Side-chain changes in a minibinder for a glutathione S-transferase family protein

The target was a glutathione S-transferase family protein from Rhizobiaceae.

Target sequence: MYILYGGDFTRAPLVQWVLEEGKIKYELRKVDILNGEHRSAEFLAINPAGLVPVLITPEGDALYEVAALMLYLADRHRLTELAPTSTDPDRGHFLSAIFHVAGDIQSEMKRFHFPHRFSLRA

Starting binder sequence: SKEELLEEMKELLVKVYLSAKEFVDFLKAQGKKPSKKLLKFLHKFYTKVLDEVYEILYMIAKEYGLDVEELKEVYEEKKEEMEELFEEAMNS

Predicted structure:
């Protein structure tokens, strides 16, 4: 029903965590980042930004950004034991945490691998 | 250099832990006790971020012949500190 594009060297595990907590049926499709599959014409047709992970909804929408995927799944499947709802007093702090990681930690990961030219500065 | 790259990798692992610690300290400073439910989410979330960052960095470090044991030591130290952080927050 859902299709998650992820695998080695990706941030898919956070999305898988939410899927597994919700007992949501999905198929994992591995993308070979080391061989550039995420830049292939086939994959760019799925996600023009060439980013992984990508979640394909049952309706066929391609969604990305790990923080957005976590919110989307938690809200759509009413995972109230995992994550604060929009009316929960904790909602603001929950959003601050997941988006701070996205904007700060996840973007720093890029300089070690996904633009390879920044990984070796000898 | 390889040494500089390895140190930057270690610094990123430390930064994940510090992000969690600074956020927990921020919640406490607001004068409201964070809910147990929020703390449970944050604990699992930051731990998975730390694990995810480590796994990616380990694979890169191994590919480039860096001292992966130094990276592992920092990861294990921060993982223990992450557990302590949230245990203290839950019990305070």
């Amino acid at each position: 029903m859902y299709i998650l594009y992820g695998g080695d060297f990706t941030r898919a595990p956070l999305v898988q965590w939410v899927l597994e907590e919700g007992k949501i049926k999905y198929e994992l499709r591995k993308v070979d980042i080391l061989n550039g599959e995420h830049r292939s014409a086939e994959f760019l047709a799925i996600n023009p930004a060439g980013l992984v992970p990508v979640l394909i909804t049952p309706e066929g929408d391609a969604l990305y950004e790990v923080a957005a995927l976590m919110l989307y799944l938690a809200d759509r499947h009413r995972l109230t034991e995992l994550a604060p709802t929009s009316t929960d007093p904790d909602r603001g702090h929950f959003l601050s945490a997941i988006f701070h990681v996205a904007g700060d930690i996840q973007s720093e990961m890029k300089r070690f691998h996904f633009p390879h030219r920044f990984s070796l500065r000898a | 250099s390889k040494e500089e790259l390895l140190e930057e990798m270690k610094e990123l692992l430390v930064k994940v832990y510090l992000s969690a610690k600074e956020f927990v300290d921020f919640l406490k400073a607001q004068g409201k006790k964070p809910s147990k439910k929020l703390l449970k989410f944050l604990h699992k979330f930051y731990t998975k971020v730390l694990d995810e960052v480590y796994e990616i960095l380990y694979m890169i470090a191994k590919e480039y012949g860096l001292d992966v044991e130094e990276l592992k030591e920092v990861y294990e130290e921060k993982k223990e500190e992450m557990e302590e952080l949230f245990e203290e927050a839950m019990n305070s």

Every structure and binding effect described here was predicted by computation rather than measured.

The first round made p.Glu8Ala in the binder's first helix, where Glu8 had formed a salt bridge with target Arg111 and rested against Phe112. Upon this change, the modelled complex formed about as readily, and the starting design was retained. Alanine lost the bridge but touched target Phe112 and Phe118, suggesting that the charge pair was dispensable.

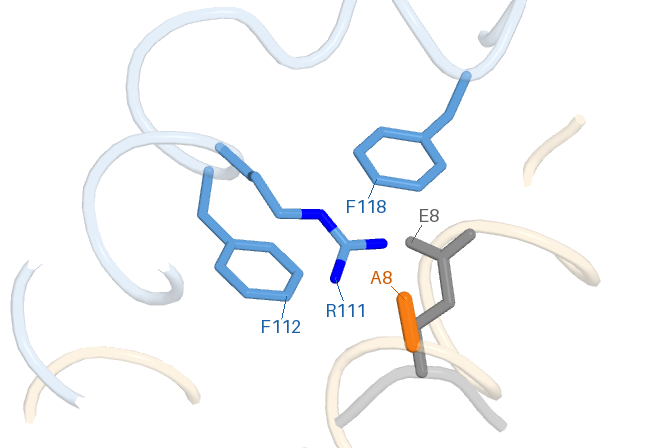
The p.Glu8Ala change near target Arg111, Phe112 and Phe118, with the old side chain gray, the new one orange and target residues blue. Each close-up shows one of several predicted models, with close polar atoms joined by dashes; the text follows the consensus of the predictions, so the two can differ.

Round two combined p.Phe41Tyr, p.Leu42Pro and p.Val49Thr in the second helix. Phe41 had lain among target Trp17, Met70, Leu82, Phe94 and Ile98, Leu42 had grazed Ala97, and Val49 had touched Leu14 and Val101. According to the prediction, this variant bound far worse than the starting design. Tyr41 shifted toward the target's 80–84 loop, hydrogen-bonding to the Thr80 backbone, and Thr49 exchanged Leu14 for Ile105. Proline may have strained the helix, and threonine put a hydroxyl among nonpolar groups, but neither was tested alone.

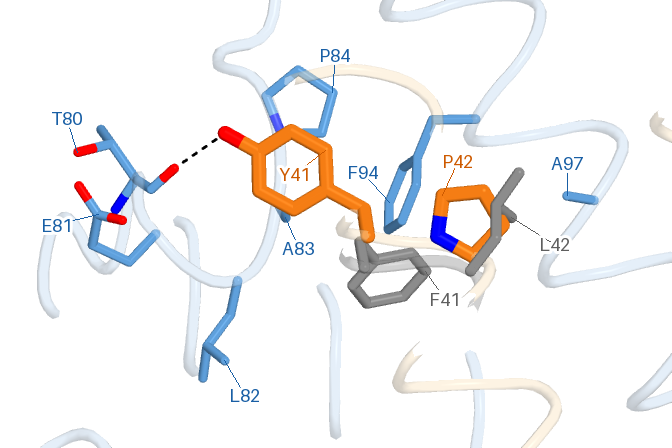
The p.Phe41Tyr and p.Leu42Pro changes beside target residues 80–84, Phe94 and Ala97.

Round three introduced p.Leu5Met, p.Leu42Phe, p.Tyr46Phe and p.Leu57Phe. Leu5 and Leu57 had met target Phe112, Tyr46 had met Val101, and Leu42 had skimmed Ala97. With these applied, predicted binding went down. Phe42 reached target Phe94, Ala97 and Ile98, Phe57 added Met109 and Phe46 kept Val101, but Met5 only brushed Phe112 and several first-helix contacts vanished. The larger rings may have displaced that helix.

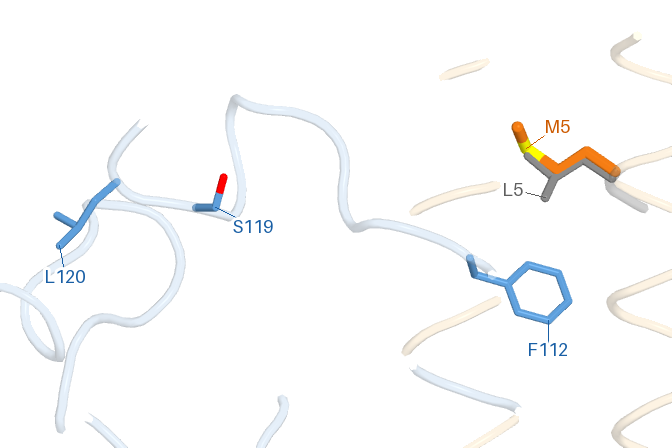
The p.Leu5Met change near target Phe112, Ser119 and Leu120.

Round four made p.Ser1Ala at the binder's amino terminus, which had no lasting target contact. The computed complex formed about as readily, and the change was left behind. Alanine likewise found no steady partner, which probably explained the indifference.

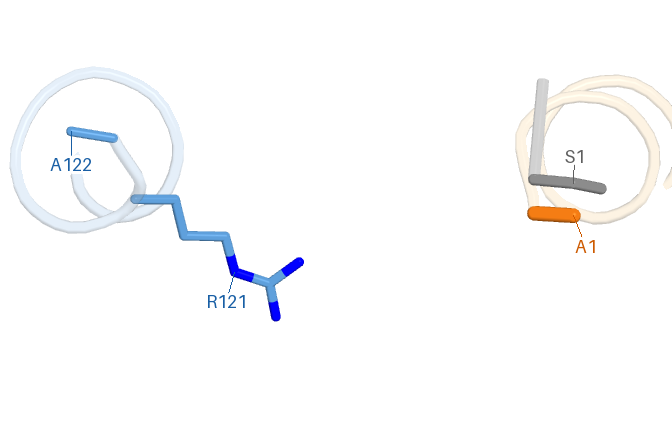
The p.Ser1Ala change with target Arg121 and Ala122.

Round five brought p.Leu12Lys, p.Phe23Glu and p.Phe45Val. Leu12 had touched target Glu108, Met109 and Phe112; Phe23 had covered His93, Ser96 and Ala97; and Phe45 had spanned Leu14, Trp17, Met70, Ile98 and Val101. The variant was predicted to bind far worse than the starting design. Lys12 gained a salt bridge with target Glu108, but Glu23 kept only Ala97, and Val45 only Leu14 and Val101. The new charge pair apparently could not offset the combined loss of nonpolar packing.

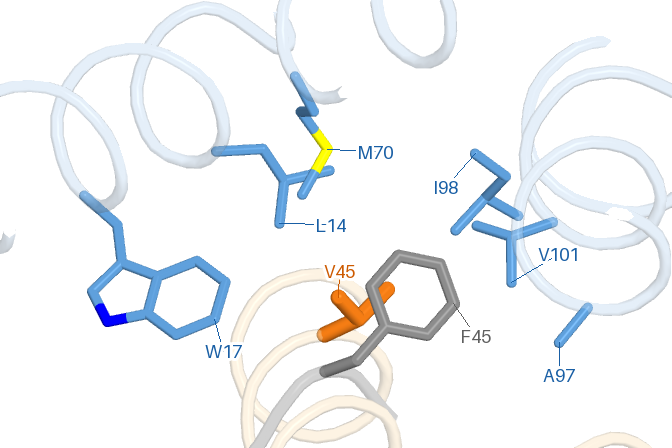
The p.Phe45Val change among target Leu14, Trp17, Met70, Ile98 and Val101.

Round six joined p.Ser1Val, p.Glu8Asp and p.Leu42Phe. Ser1 had been free, Glu8 paired with target Arg111, and Leu42 at the edge of Ala97. With these in place, expected binding fell. Val1 stayed free, Asp8 lost the bridge, and Phe42 again met target Phe94, Ala97 and Ile98. Since losing the bridge had been harmless in round one, suspicion fell on the bulk of Phe42, though it was not isolated.

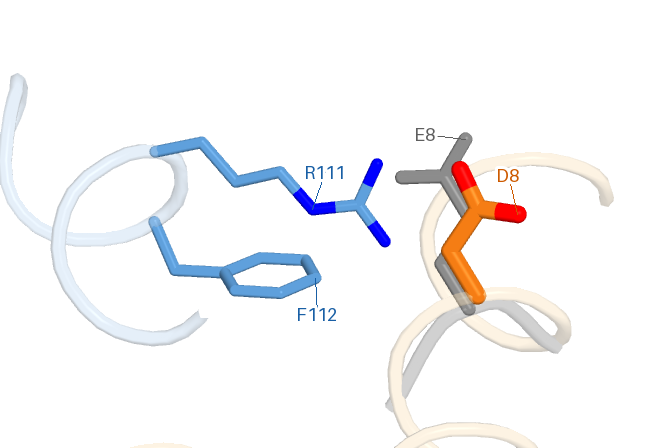
The p.Glu8Asp change beside target Arg111 and Phe112.

Round seven made p.Phe41Gln alone, replacing the ring that had sat among target Trp17, Met70, Leu82, Phe94 and Ile98. The modelled complex formed more readily, and this became the best design so far. Gln41 hydrogen-bonded to the target's Thr80 backbone, as binder Lys37 had previously done, and lay along Leu82, Ala83, Pro84 and Phe94. A polar tip probably suited this loop's available backbone. Tyr41 had made a similar bond in round two, where its bulk or the accompanying changes may have masked any benefit.

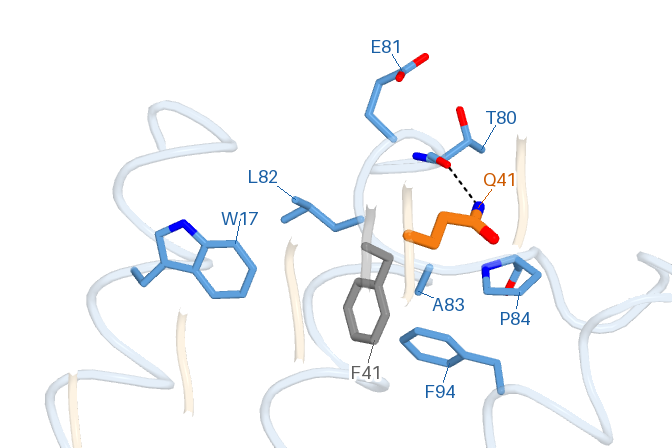
The p.Phe41Gln change near target Trp17, residues 80–84 and Phe94.

Round eight added p.Leu5Met, p.Glu8Ala, p.Phe23Arg and p.Phe45Leu. Leu5 and Glu8 had touched target Phe112, with Glu8 also bridging to Arg111; Phe23 had covered His93, Ser96 and Ala97; and Phe45 now met Met70, Ile98 and Val101. According to the prediction, the variant bound better than the best design so far, and all four changes were carried forward. Met5 and Ala8 stayed against target Phe112, Arg23 lay along Ser96 and Ala97, and Leu45 settled against Phe94, Ala97 and Ile98. Leucine may have fitted this nonpolar patch better than a ring while reaching farther than valine, but the credit belonged to the set.

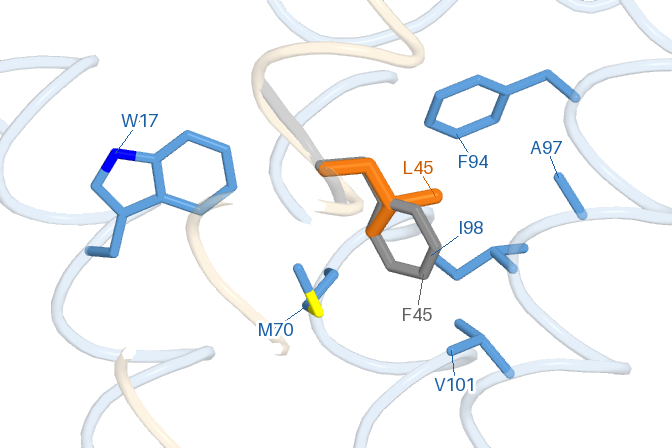
The p.Phe45Leu change among target Met70, Phe94, Ala97, Ile98 and Val101.

Round nine comprised p.Ser19Leu, p.Glu52Asn and p.Met59Gly. Ser19 had hydrogen-bonded to target His100, Glu52 had touched Pro13 and Leu14, and Met59 had leaned on Phe9. When these were applied, predicted binding went up, giving a new best design so far. Leu19 met target Val101, Asn52 hydrogen-bonded to the Thr10 backbone, and Gly59 all but left Phe9. Binder Lys15 also gained a salt bridge with target Asp104. Added nonpolar cover and a neutral amide beside the target backbone were plausible contributors, though inseparable here.

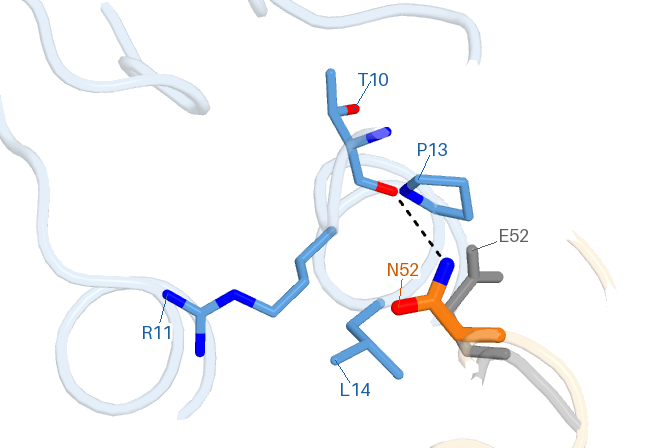
The p.Glu52Asn change near target Thr10, Arg11, Pro13 and Leu14.

Round ten made p.Leu57Ile, where leucine had contacted target Met109 and Phe112. The complex was computed to form about as readily, and leucine was retained. Isoleucine kept only Met109, so the Phe112 contact from this position seemed to matter little.

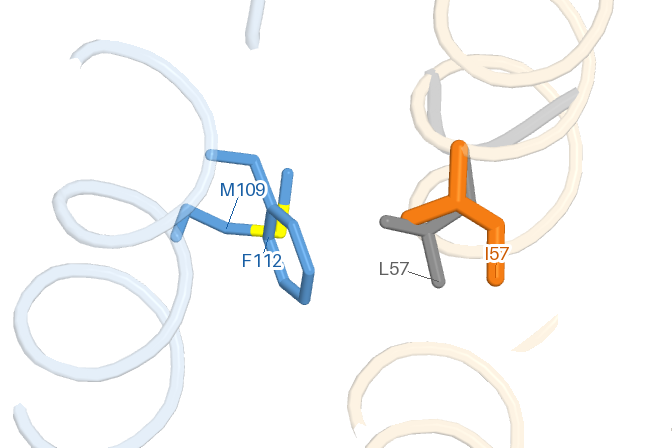
The p.Leu57Ile change beside target Met109 and Phe112.

Round eleven made p.Glu4Phe, where glutamate had scarcely reached target Phe118. The variant's predicted binding was much like that of the best design so far, which stood. The new ring rested against Phe118, and binder Lys37 paired with target Asp88. The ring's contact may have been too peripheral to count.

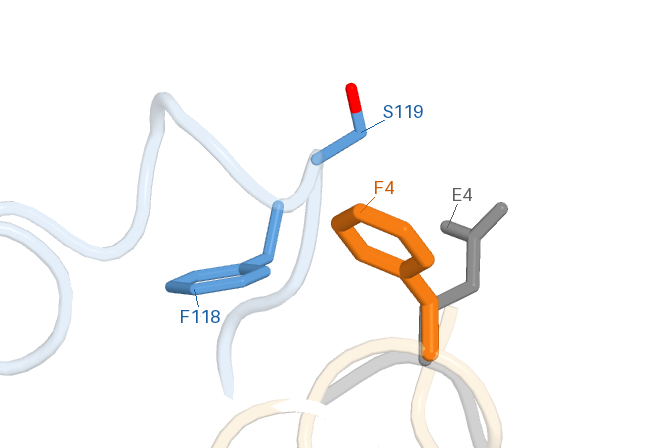
The p.Glu4Phe change near target Phe118 and Ser119.

Round twelve made p.Val53Met, where valine had only brushed target Ile105. Expected binding stayed flat, and the change was not adopted. Methionine reached target Ile105 and Met109, but binder Ile56 lost Met109, so one contact may simply have replaced another.

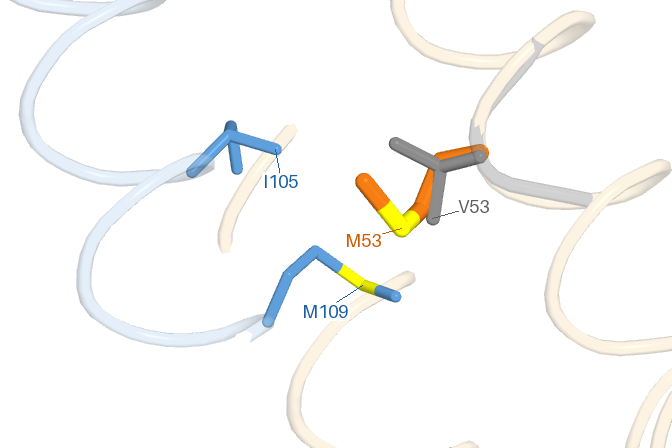
The p.Val53Met change beside target Ile105 and Met109.

Round thirteen combined p.Met5Leu, p.Leu38Lys and p.Ile56Phe. Met5 had touched target Phe112 and Phe118; Leu38 had covered Asp90, His93 and Phe94; and Ile56 had met Phe9, Thr10 and Met109. Upon these changes, the modelled complex formed far less readily. Leu5 traded target Phe118 for Leu120, Lys38 formed a salt bridge with Asp90 but left His93 and Phe94, and Phe56 left Thr10 while reaching Phe112 and His113. The binder's Lys15 bridge to target Asp104 and its Arg23 hydrogen bond to the Ser96 backbone also disappeared. Lost cover at position 38 and crowding at 56 were both possible causes.

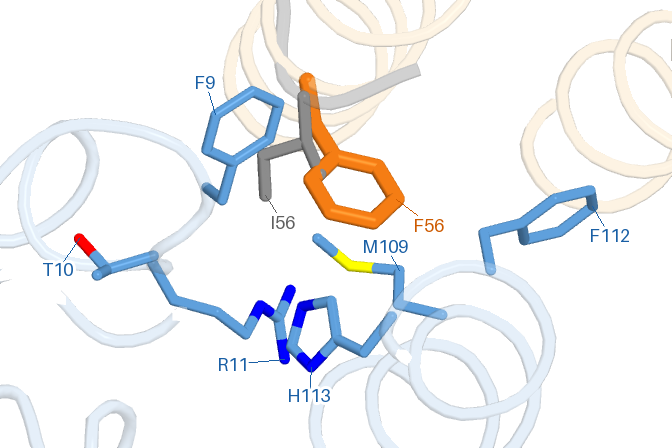
The p.Ile56Phe change among target Phe9, Thr10, Met109, Phe112 and His113.

Round fourteen brought p.Lys15Arg, p.Arg23Thr, p.Tyr64Ala and p.Ser92Ala. Lys15 had bridged to target Asp104 and Glu108, Arg23 had bonded to the Ser96 backbone, Tyr64 had touched Pro115, and Ser92 had no steady partner. The variant was predicted to bind about as well as the best design so far, and was set aside. Arg15 kept only the Asp104 bridge, Thr23 grazed target Ala97, and neither alanine engaged the target. The surrendered contacts appeared expendable, at least in this combination.

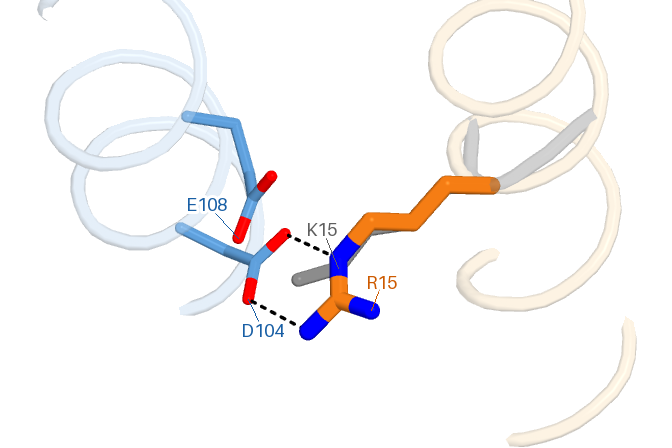
The p.Lys15Arg change facing target Asp104 and Glu108.

Round fifteen introduced p.Leu42Tyr, p.Lys44Met, p.Lys48Phe and p.Tyr64Val. Leu42 had touched target Phe94, both lysines had flanked Trp17, Lys44 had also bonded to the Glu81 backbone, and Tyr64 had met Pro115. With these applied, computed binding went down. Tyr42 bonded to the target's His93 backbone, Met44 and Phe48 stayed against Trp17, and Val64 lost contact. The Glu81 bond was gone, as was binder Tyr46's contact with target Ala97. A ring at position 42 had again accompanied a decline, consistent with limited room, although the lysine replacements could also have contributed.

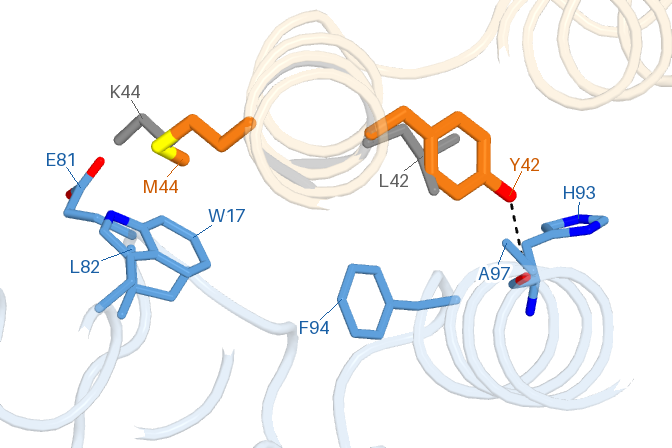
The p.Lys44Met and p.Leu42Tyr changes near target Trp17, Glu81, His93 and Phe94.

Round sixteen joined p.Leu12Pro, p.Leu27Gln and p.Gln41His. Leu12 had touched target Glu108 and Met109, Leu27 had met His93, and Gln41 had bonded to the Thr80 backbone. The predicted complex formed about as readily, and none was kept. His41 reproduced glutamine's contacts, suggesting that another compact hydrogen-bonding group could serve. Gln27 bonded to target His93 and Pro12 added Phe112, while binder Lys15 lost Glu108. The contacts did not explain why a helical proline was tolerated.

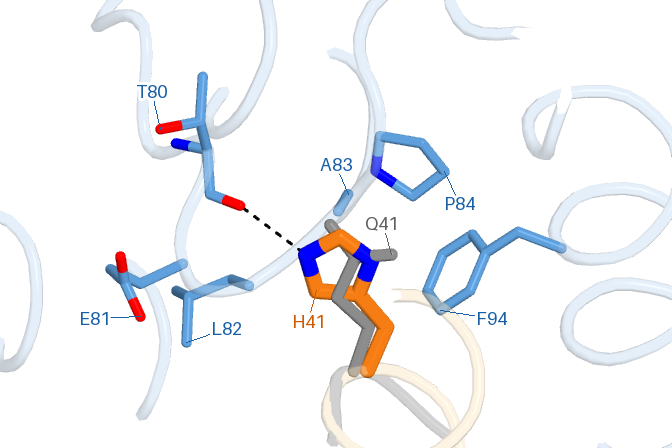
The p.Gln41His change beside target residues 80–84 and Phe94.

Round seventeen made p.Leu45Arg, p.Ile56Thr and p.Glu63Trp. Leu45 had lain against target Phe94 and Ile98, Ile56 against Phe9, Thr10 and Met109, and Glu63 at the fringe of Phe9. According to the prediction, the variant bound far worse than the best design so far. It could not be placed reliably on the target, so its contacts were unknown. Burying arginine's charge in a nonpolar patch was a plausible cause, perhaps compounded by the smaller, polar Thr56.

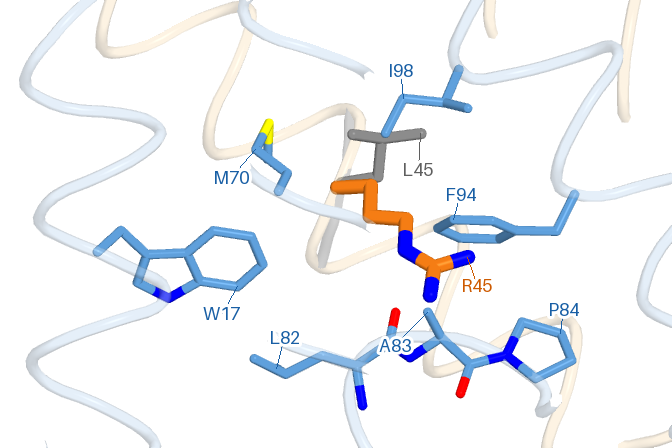
The p.Leu45Arg variant laid onto the earlier design's pose, near target Trp17, Met70, Phe94 and Ile98.

The best design overall came from round nine and carried p.Leu5Met, p.Glu8Ala, p.Ser19Leu, p.Phe23Arg, p.Phe41Gln, p.Phe45Leu, p.Glu52Asn and p.Met59Gly. It was predicted to bind far better than the starting design, with a confidently modelled interface.

Final binder sequence: SKEEMLEAMKELLVKVYLLAKERVDFLKAQGKKPSKKLLKQLHKLYTKVLDNVYEILYGIAKEYGLDVEELKEVYEEKKEEMEELFEEAMNS

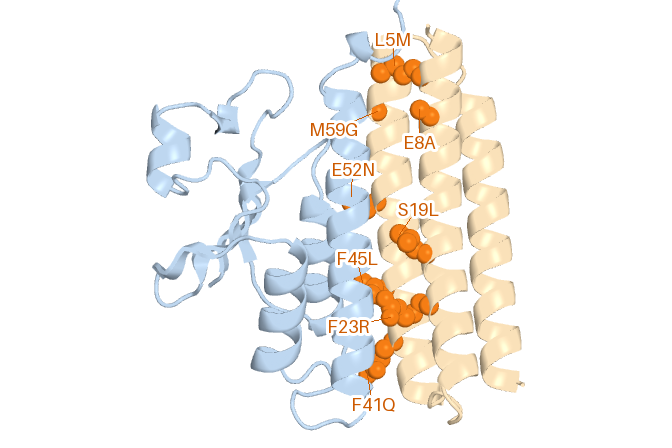
The whole final complex, with the target pale blue, the binder pale orange and side chains that differ from the start as orange spheres.

For this target, the predictions favored a core of moderately sized nonpolar side chains. Binder Leu38, Leu42 and Leu45 covered target Phe94, with Leu45 also on Ile98; Leu19, Tyr46 and Val49 met Val101; and Ile56 lay between Phe9 and Met109. Nonpolar residues at binder positions 5, 8, 9 and 57 surrounded target Phe112.

Beside the target's loops, the predictions favored neutral hydrogen-bonding groups: binder Gln41 at the Thr80 backbone, the only improvement shown in isolation, and Asn52 at the Thr10 backbone. A positive residue at binder position 15 complemented target Asp104 and Glu108, while positions 1, 4, 53 and 64 appeared permissive.

The choices to avoid, all inferred from combined changes, were rings or proline at binder position 42, a charge at 38 or 45, a side chain as short as valine at 45, and a bulky or polar replacement at 56. Predicted binding did not improve merely because contacts were added, and new salt bridges did not rescue variants that gave up nonpolar packing.